Biochemist: The target is a PilZ domain-containing protein from Pannonibacter: MTRATPARTGHRFRPPQLKPALRARMRGGRLKTEDGADITPCTLFDAESGETGALIEVKVTLPPRVLVLDEQDQTVCPASVLWHHGRQAALSLTGQPMLASRHQGLQI

The starting nanobody is: QVQLVESGGGLVQPGGSLRLSCAASGFTFSSYAMQWVRQPPGKGLEWVSGITESGTIMIYADSVEGRFTIIRDNDKKMVYLQMTSLKTEDTAVYYCAKGSATGRRGGIDYEGQGTQVTVSS

Here is the predicted structure of the unmutated complex.
């Protein structure tokens, strides 16, 4: 045993996870490579500190930069992958969302 | 037409438990993430919990994590919210909400009439 974990003192390690915003709004999404190839479907949500969360059911490796297709808004936005642990990724949107129909290399 | 019918609310003392139910009809239930949202007295809606289409990933607001459990049954087209260790701050009207698989500007696709949860001594 390499570590004792005191109860209710906040000393135990927890995997990273985003804190959902008060209006986190779950919605369908898709992660793609920067050149538009599919990586995975996902479920997107808004985090309290401003990140976009992605719930990913399949086992994948994410590149450091992705395109985020938001299926509720029909937009695509470039993002950096801040971290990916288990079935959750934290994304930082790095550009303006644009309508998916206007993005080269994507199909509506 | 899409229908979401919430039930199971009531009056309960702090520390008590309730299970909310949501019956869904009028859409392909298994194709959508499902969520619970709530409206406390005098406040706007706040998100509570969500569950992916297959039911394999659940997420929770910090204020309810460890106390609430979201469950779905795709065969019965039902979503549940198992609530334990209830606090007065959990007093709200609770709504079941369909997540959208296609974008729609301006909000959540549909909410039912809600079910009232009151946590009071």
């Amino acid at each position: 045993m390499t570590r004792a974990t005191p109860a209710r003192t906040g000393h135990r390690f927890r995997p990273p996870q985003l804190k959902p915003a008060l209006r986190a709004r779950m919605r369908g999404g898709r992660l793609k490579t920067e050149d538009g190839a599919d990586i995975t479907p996902c479920t997107l949500f808004d985090a309290e500190s401003g990140e976009t969360g992605a719930l990913i059911e399949v086992k994948v490796t994410l590149p450091p930069r992705v395109l985020v297709l938001d299926e509720q808004d029909q937009t695509v936005c470039p993002a950096s992958v801040l971290w990916h642990h288990g079935r959750q990724a934290a994304l930082s949107l790095t550009g303006q969302p644009m309508l998916a129909s206007r993005h080269q290399g994507l199909q509506i | 037409q899409v229908q979401l019918v919430e039930s199971g609310g009531g009056l309960v003392q702090p520390g008590g438990s309730l299970r909310l139910s949501c019956a869904a009809s009028g859409f392909t239930f298994s194709s959508y993430a499902m969520q619970w949202v709530r409206q406390p007295p005098g406040k706007g809606l706040e998100w509570v919990s969500g569950i992916t289409e297959s039911g394999t990933i659940m997420i929770y607001a910090d204020s309810v994590e460890g106390r609430f459990t979201i469950i779905r049954d795709n065969d019965k087209k039902m979503v549940y919210l198992q609530m334990t260790s209830l606090k007065t701050e959990d007093t709200a009207v609770y709504y079941c909400a369909k997540g959208s698989a296609t974008g729609r500007r301006g909000g959540i696709d549909y909410e039912g009439q809600g079910t009232q949860v009151t946590v009071s001594s």

Structural biologist: Every structure and outcome here is predicted, and none rests on a measurement.

Biochemist: Numbering sequentially along each chain, the first design changes nanobody Thr56 to Gln, Met58 to Ala and Ala101 to Lys. Thr56 makes a backbone hydrogen bond with target Arg87, Met58 has no steady partner, and Ala101 grazes target Glu71. Is this predicted to be the better binder?

Structural biologist: Yes, predicted better, so it becomes the template for further replacements. Gln56 rests against target Glu57, Lys101 brushes target Gln72 and Asp73, and Ala58 makes no lasting contact. Added packing or a positive charge near Asp73 may help, but the contributions cannot be separated.

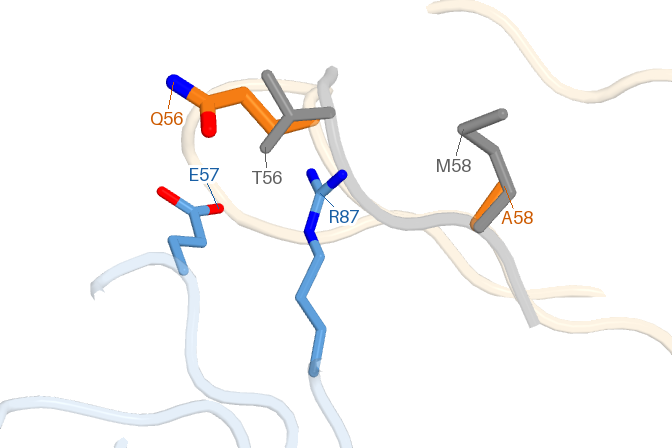
Thr56 to Gln and Met58 to Ala, with old side chains gray, new ones orange, and target Glu57 and Arg87 blue. Only one of the repeated predictions is pictured each time, with dashes for its possible hydrogen bonds; a bond that most other predictions lack is treated as absent in the text.

Biochemist: Ala33 lies against target Met26, and Ser54 hydrogen-bonds to target Glu57. Would ordering Ala33 to Ile with Ser54 to Thr give me a better binder?

Structural biologist: Yes, a better one is predicted, and this becomes the template. Ile33 reaches target Met26, Arg27 and Thr43, while Thr54 keeps the hydrogen bond and adds packing against Glu57. The nanobody shifts, losing its Glu53 hydrogen bond to target Thr43 and its Ile108 packing against target Arg23. The fuller fit of the branched side chains probably outweighs those losses.

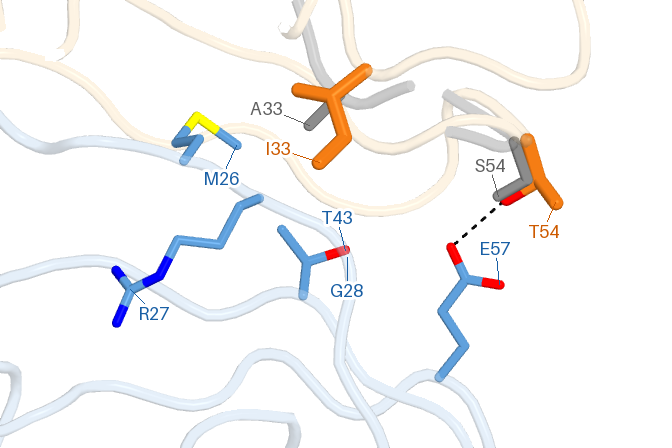
Ala33 to Ile and Ser54 to Thr, with target Met26, Arg27, Thr43 and Glu57.

Biochemist: Gly50, Thr102 and Ile108 lightly touch target Met26, Gln72 and Arg23, respectively. Which way does binding move with Gly50 to Ser, Thr102 to Ser and Ile108 to Leu?

Structural biologist: Sharply downward in the prediction, with no reliable placement on the target. Position 50 may lack room for a side chain, though any of the three could be responsible.

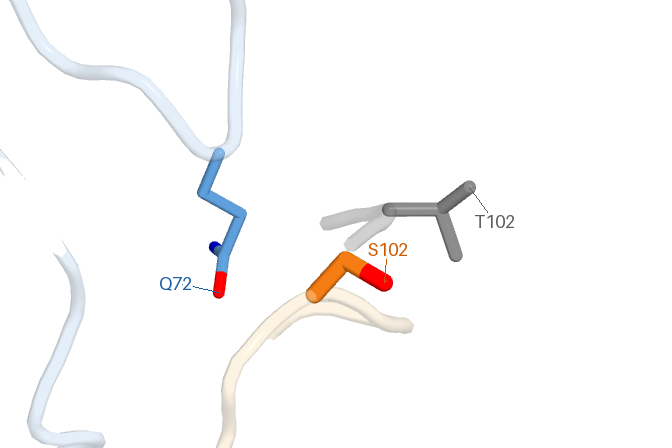
Thr102 to Ser, with target Gln72.

Biochemist: Thr52 hydrogen-bonds to target Glu57, while Gly107 has no stable contact. Does Thr52 to Leu with Gly107 to Pro favour or disfavour binding?

Structural biologist: It strongly disfavours predicted binding, and no convincing complex forms. Leucine lacks threonine's hydroxyl and proline restricts the backbone, so either could hurt.

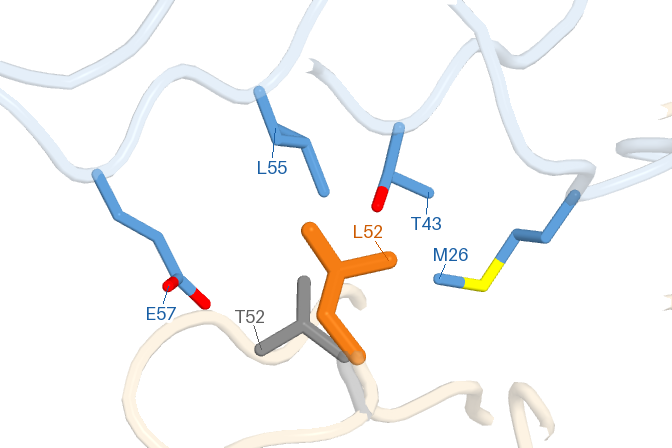
Thr52 to Leu, overlaid on the template's pose, with target Met26, Thr43, Leu55 and Glu57.

Biochemist: Gln56 leans on target Glu57 and makes a backbone hydrogen bond with target Arg87. Does Gln56 to Thr, plus Gly107 to Thr at that noncontacting position, weaken or strengthen binding?

Structural biologist: It greatly weakens modelled binding and leaves the pose uncertain. The starting nanobody docks with Thr56, so the contacts alone do not explain a loss this large.

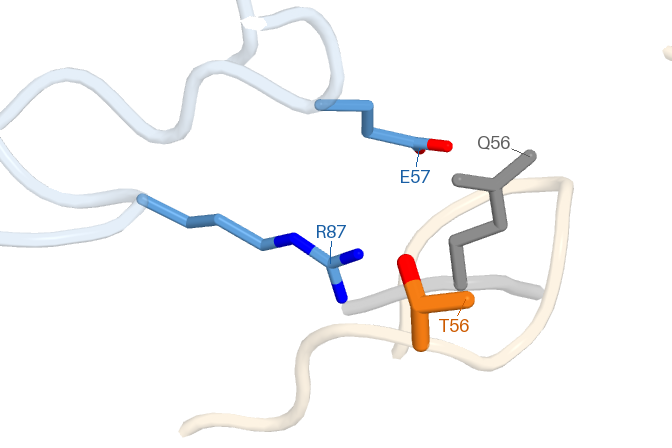
Gln56 to Thr, with target Glu57 and Arg87.

Biochemist: Ile59 nestles against target Pro20, Met26, Phe45 and Leu55, Lys101 grazes target Gln72, and Gly107 has no partner. Is a design with Ile59 to Leu, Lys101 to Glu and Gly107 to Lys predicted to be better?

Structural biologist: No, predicted worse. The pose shifts, Leu59 keeps those contacts except Leu55, and nanobody Gln35 leaves target Met26. Neither new charged residue engages the target steadily. Thinner packing may explain the decline, but I cannot assign it to one replacement.

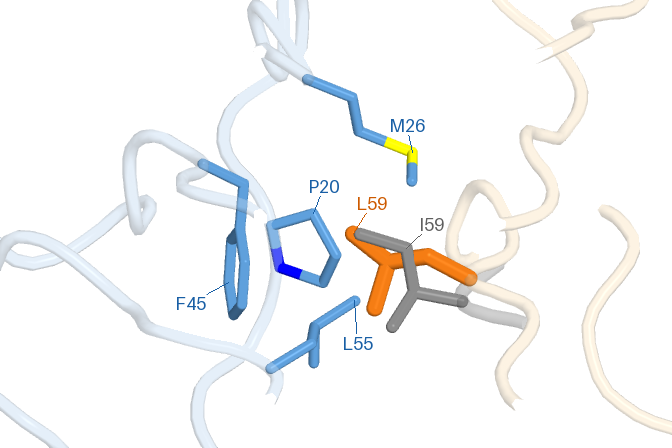
Ile59 to Leu, with target Pro20, Met26, Phe45 and Leu55.

Biochemist: Gln56 contacts target Glu57 and Arg87, and Ser100 skims target Gln72. Would Gln56 to Arg with Ser100 to Asp give me a better binder?

Structural biologist: No, an equivalent one is expected, so the template stays. Arg56 lies against target Arg87, where repulsion between like charges may offset the packing. Asp100 finds no steady partner.

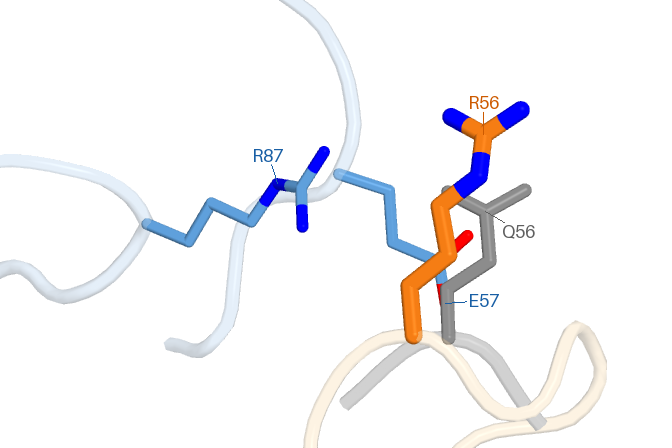
Gln56 to Arg, with target Glu57 and Arg87.

Biochemist: Take Thr52 to Asn with Gln56 to Arg, where both original residues contact target Glu57. What is the direction of any change?

Structural biologist: Steeply downward for computed binding, with no dependable pose. Arg56 is tolerated in the previous design, so suspicion falls on Asn52. Asparagine can form hydrogen bonds, but perhaps not with the geometry threonine offers Glu57.

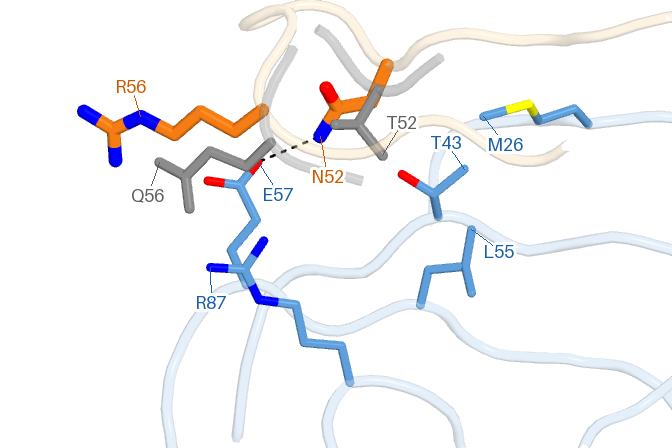
Thr52 to Asn and Gln56 to Arg, with target Thr43, Leu55, Glu57 and Arg87.

Biochemist: Gly50 just reaches target Met26, and Ile59 covers the hydrophobic patch around it. Does Gly50 to His with Ile59 to Met favour or disfavour binding?

Structural biologist: It heavily disfavours binding in the model, which cannot place the nanobody with confidence. A histidine ring may crowd Met26, and flexible methionine may fit the patch less well.

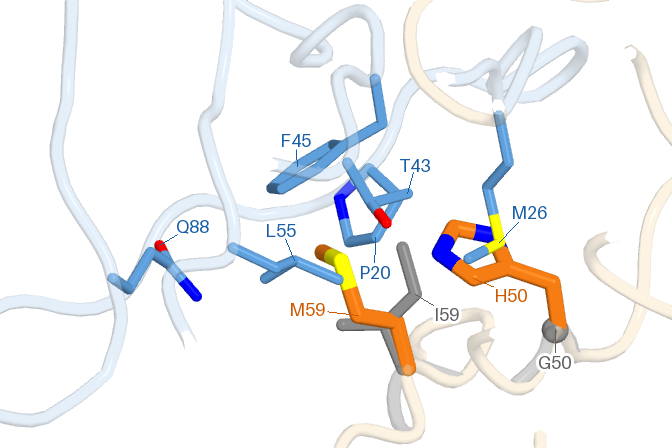
Gly50 to His and Ile59 to Met, overlaid on the template's pose, with target Pro20, Met26, Phe45 and Leu55.

Biochemist: Gln56 meets target Glu57 and Arg87, while Ile108 brushes target Arg23. Does Gln56 to Asn with Ile108 to Gln weaken or strengthen binding?

Structural biologist: Neither; predicted binding is steady, and the template is kept. Asn56 hydrogen-bonds to Glu57, Gln108 has no lasting contact, and nanobody Gln35 loses target Met26. The new bond may balance the lost contacts.

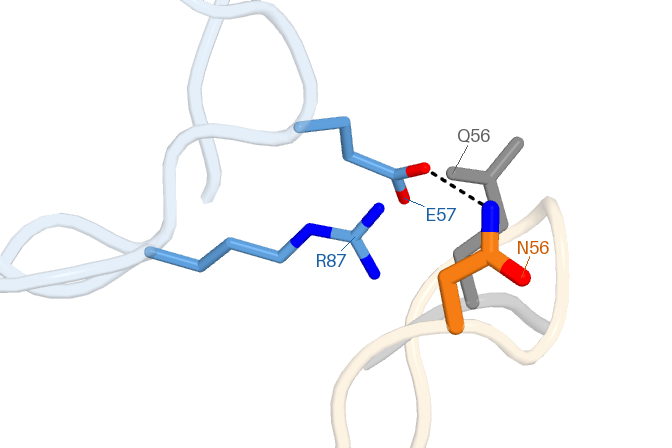
Gln56 to Asn, with target Glu57 and Arg87.

Biochemist: Ile33 sits against target Met26, Arg27 and Thr43, and Thr52 bonds to target Glu57. Is Ile33 to Val with Thr52 to Gln predicted to make a better binder?

Structural biologist: No, predicted far worse, without a credible docking. Valine offers less surface for packing, and glutamine may be too long to preserve the hydrogen bond.

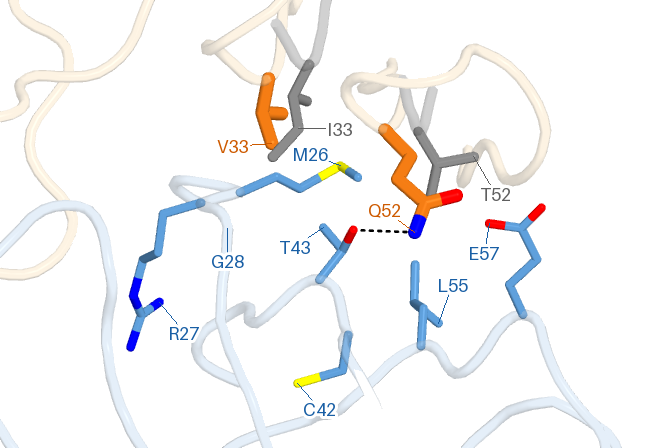
Ile33 to Val and Thr52 to Gln, with target Met26, Arg27, Thr43 and Glu57.

Biochemist: With Gly50 grazing target Met26 and Thr52 bonded to target Glu57, would ordering Gly50 to Ile and Thr52 to Arg improve on the template?

Structural biologist: No, a much worse binder is predicted, and its position is unresolved. Arginine could in principle pair with glutamate, but both replacements add bulk where small residues seem to fit.

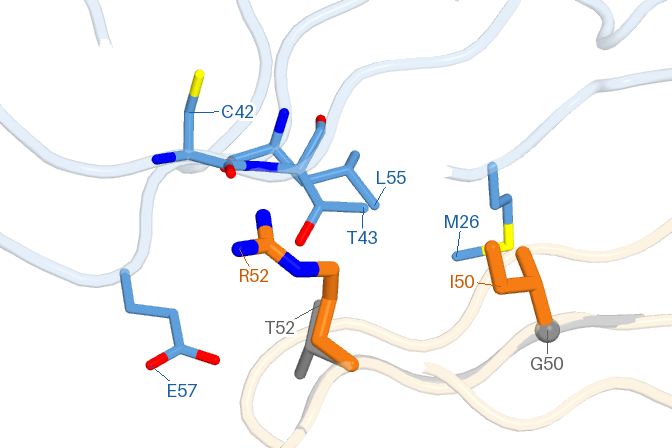
Gly50 to Ile and Thr52 to Arg, overlaid on the template's pose, with target Met26, Thr43 and Glu57.

Biochemist: Thr52 to Leu with Gly107 to Asp changes that same partner of target Glu57 and a glycine without steady contacts. Which way does binding go?

Structural biologist: Far downward, by prediction, with no trustworthy pose. Leu52 now fares badly alongside two different residues at 107, which suggests the missing hydroxyl or added bulk matters, although both designs also lose the glycine.

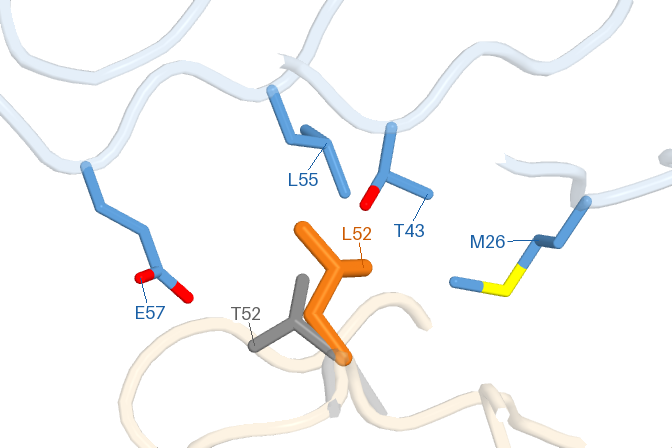
Thr52 to Leu, overlaid on the template's pose, with target Met26, Thr43, Leu55 and Glu57.

Biochemist: Thr52 and Gln56 both engage target Glu57. Does Thr52 to Met with Gln56 to Thr favour or disfavour binding?

Structural biologist: It strongly disfavours computed binding, and no clear arrangement emerges. Methionine cannot reproduce the hydroxyl's hydrogen bond, but Thr56 also appears in an earlier poor design and may share the blame.

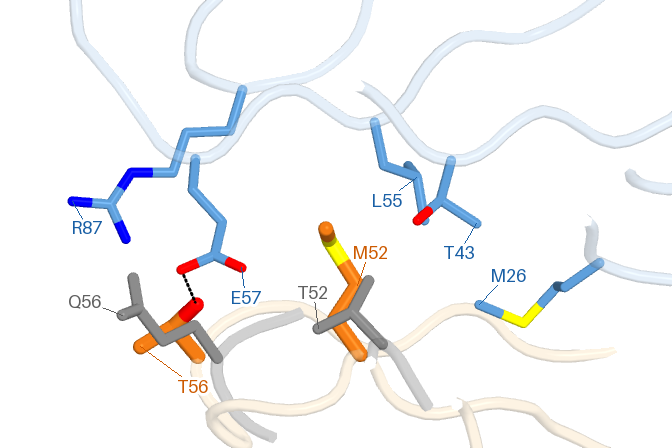
Thr52 to Met and Gln56 to Thr, with target Thr43, Leu55, Glu57 and Arg87.

Biochemist: Gln35 rests on target Met26, Thr52 bonds to target Glu57, and Thr102 skims target Gln72. Do Gln35 to Tyr, Thr52 to Asn and Thr102 to Ser weaken or strengthen binding?

Structural biologist: They weaken predicted binding severely, leaving no reliable complex. Asn52 and Ser102 each recur from poor designs, and tyrosine adds bulk near Met26, so several causes are plausible.

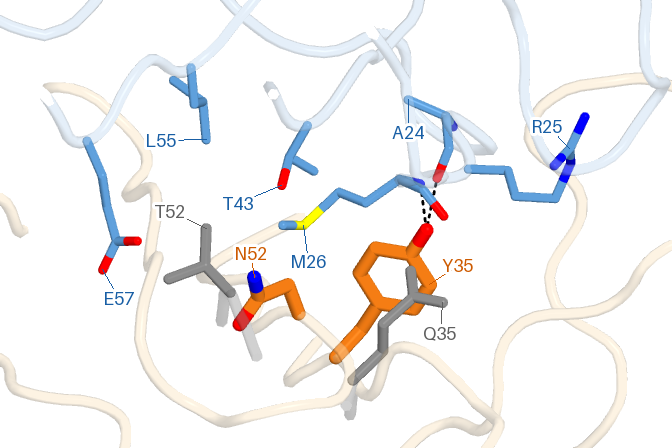
Gln35 to Tyr and Thr52 to Asn, with target Ala24, Met26, Thr43 and Glu57.

Biochemist: Ile33 contacts target Met26, Arg27 and Thr43, and Gln56 contacts target Glu57 and Arg87. Is Ile33 to Trp with Gln56 to Tyr predicted to be better?

Structural biologist: No, predicted much worse, with the docking in doubt. Tryptophan may overfill the space that suits isoleucine, though the ring at 56 could also interfere.

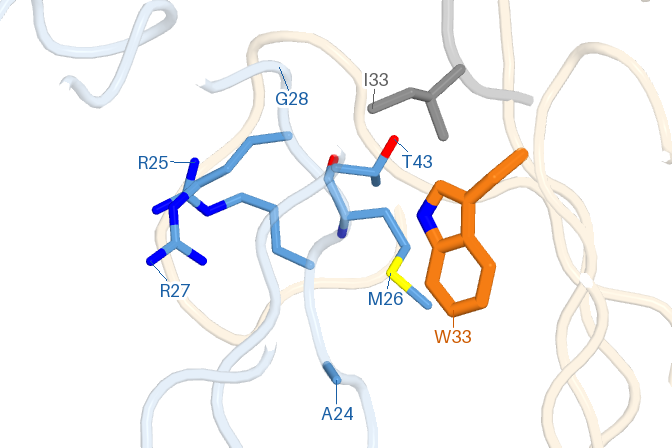
Ile33 to Trp, with target Met26, Arg27, Gly28 and Thr43.

Biochemist: Gln35 touches target Met26, while Ile57 lies across target Leu55, Glu57 and Arg87. Would Gln35 to Ile with Ile57 to Asp give me a better binder?

Structural biologist: No, a far worse one is expected, with no convincing pose. Aspartate would remove hydrophobic packing and bring a negative charge near target Glu57. That is a likely cost, though Ile35 may contribute.

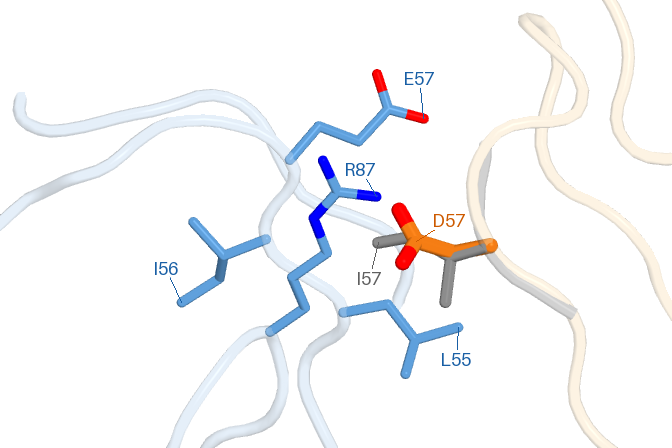
Ile57 to Asp, overlaid on the template's pose, with target Leu55, Ile56, Glu57 and Arg87.

Biochemist: Gly103 grazes target Gln72 and Asp73. Gly106 makes a backbone hydrogen bond with target Arg23, which nanobody Ile108 brushes. In which direction do Gly103 to Leu, Gly106 to Glu and Ile108 to Asn move binding?

Structural biologist: Downward: modelled binding deteriorates. In a shifted pose, Leu103 only skims target Glu71 and Gln74, Glu106 skims target Gln72, and Asn108 has no steady partner. Nanobody Gln56 also loses its backbone bond with target Arg87. The glycines may help this loop settle against the target.

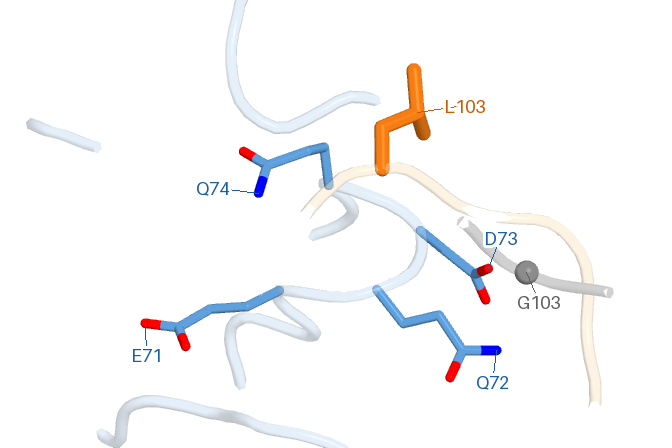
Gly103 to Leu, with the template overlaid on the new pose beside target Glu71, Gln72, Asp73 and Gln74.

Biochemist: Tyr32 has no stable target contact, and Ile59 meets target Pro20, Met26, Phe45 and Leu55. Does Tyr32 to Thr with Ile59 to Leu favour or disfavour binding?

Structural biologist: It favours predicted binding, and both replacements join the template. Leu59 holds Met26, Phe45 and Leu55 but loses Pro20, Thr32 makes no steady contact, and nanobody Gln35 leaves Met26. These contacts do not explain the gain. Leu59 also occurs in a worse design, so the accompanying replacements appear to matter.

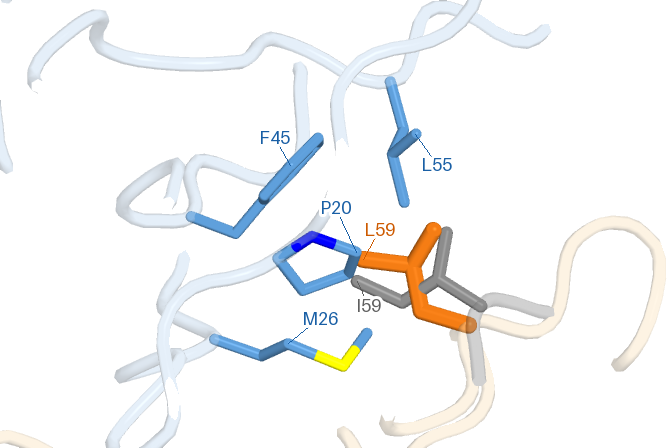
Ile59 to Leu, with target Pro20, Met26, Phe45 and Leu55.

Biochemist: Which design is best overall?

Structural biologist: That last one, which carries Thr32, Ile33, Thr54, Gln56, Ala58, Leu59 and Lys101. It is predicted to bind far better than the start, with moderate confidence in its interface. Its sequence is: QVQLVESGGGLVQPGGSLRLSCAASGFTFSSTIMQWVRQPPGKGLEWVSGITETGQIALYADSVEGRFTIIRDNDKKMVYLQMTSLKTEDTAVYYCAKGSKTGRRGGIDYEGQGTQVTVSS

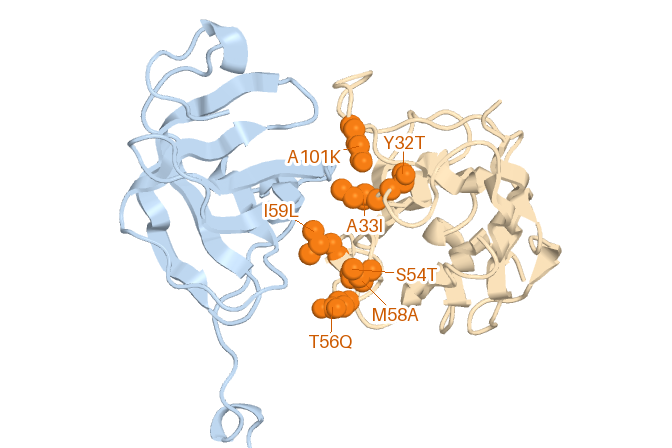
The final complex, with the target pale blue, the nanobody pale orange, and side chains that differ from the start as orange spheres.

Biochemist: What does this target want from a binder?

Structural biologist: The predictions favour hydrophobic packing beside short hydrogen-bonding side chains. Medium-sized aliphatic residues at nanobody positions 33, 57 and 59 cover the surface around target Met26, Phe45 and Leu55, while nanobody Trp47 rests on target Pro20 and Ala24. Threonines at nanobody positions 52 and 54 hydrogen-bond to target Glu57, with Gln56 packing alongside; asparagine or arginine also seems tolerable at 56. Elsewhere, nanobody Asp62 meets target Lys19, and nanobody Gly103 pairs backbone to backbone with target Gln72.

They also favour keeping nanobody Gly50, Thr52 and the glycines at 103, 106 and 107, since every design replacing one fares worse. A large aromatic at 33 and an acid at 57 look worth avoiding too. Because the replacements always come in combination, each of these preferences remains an inference.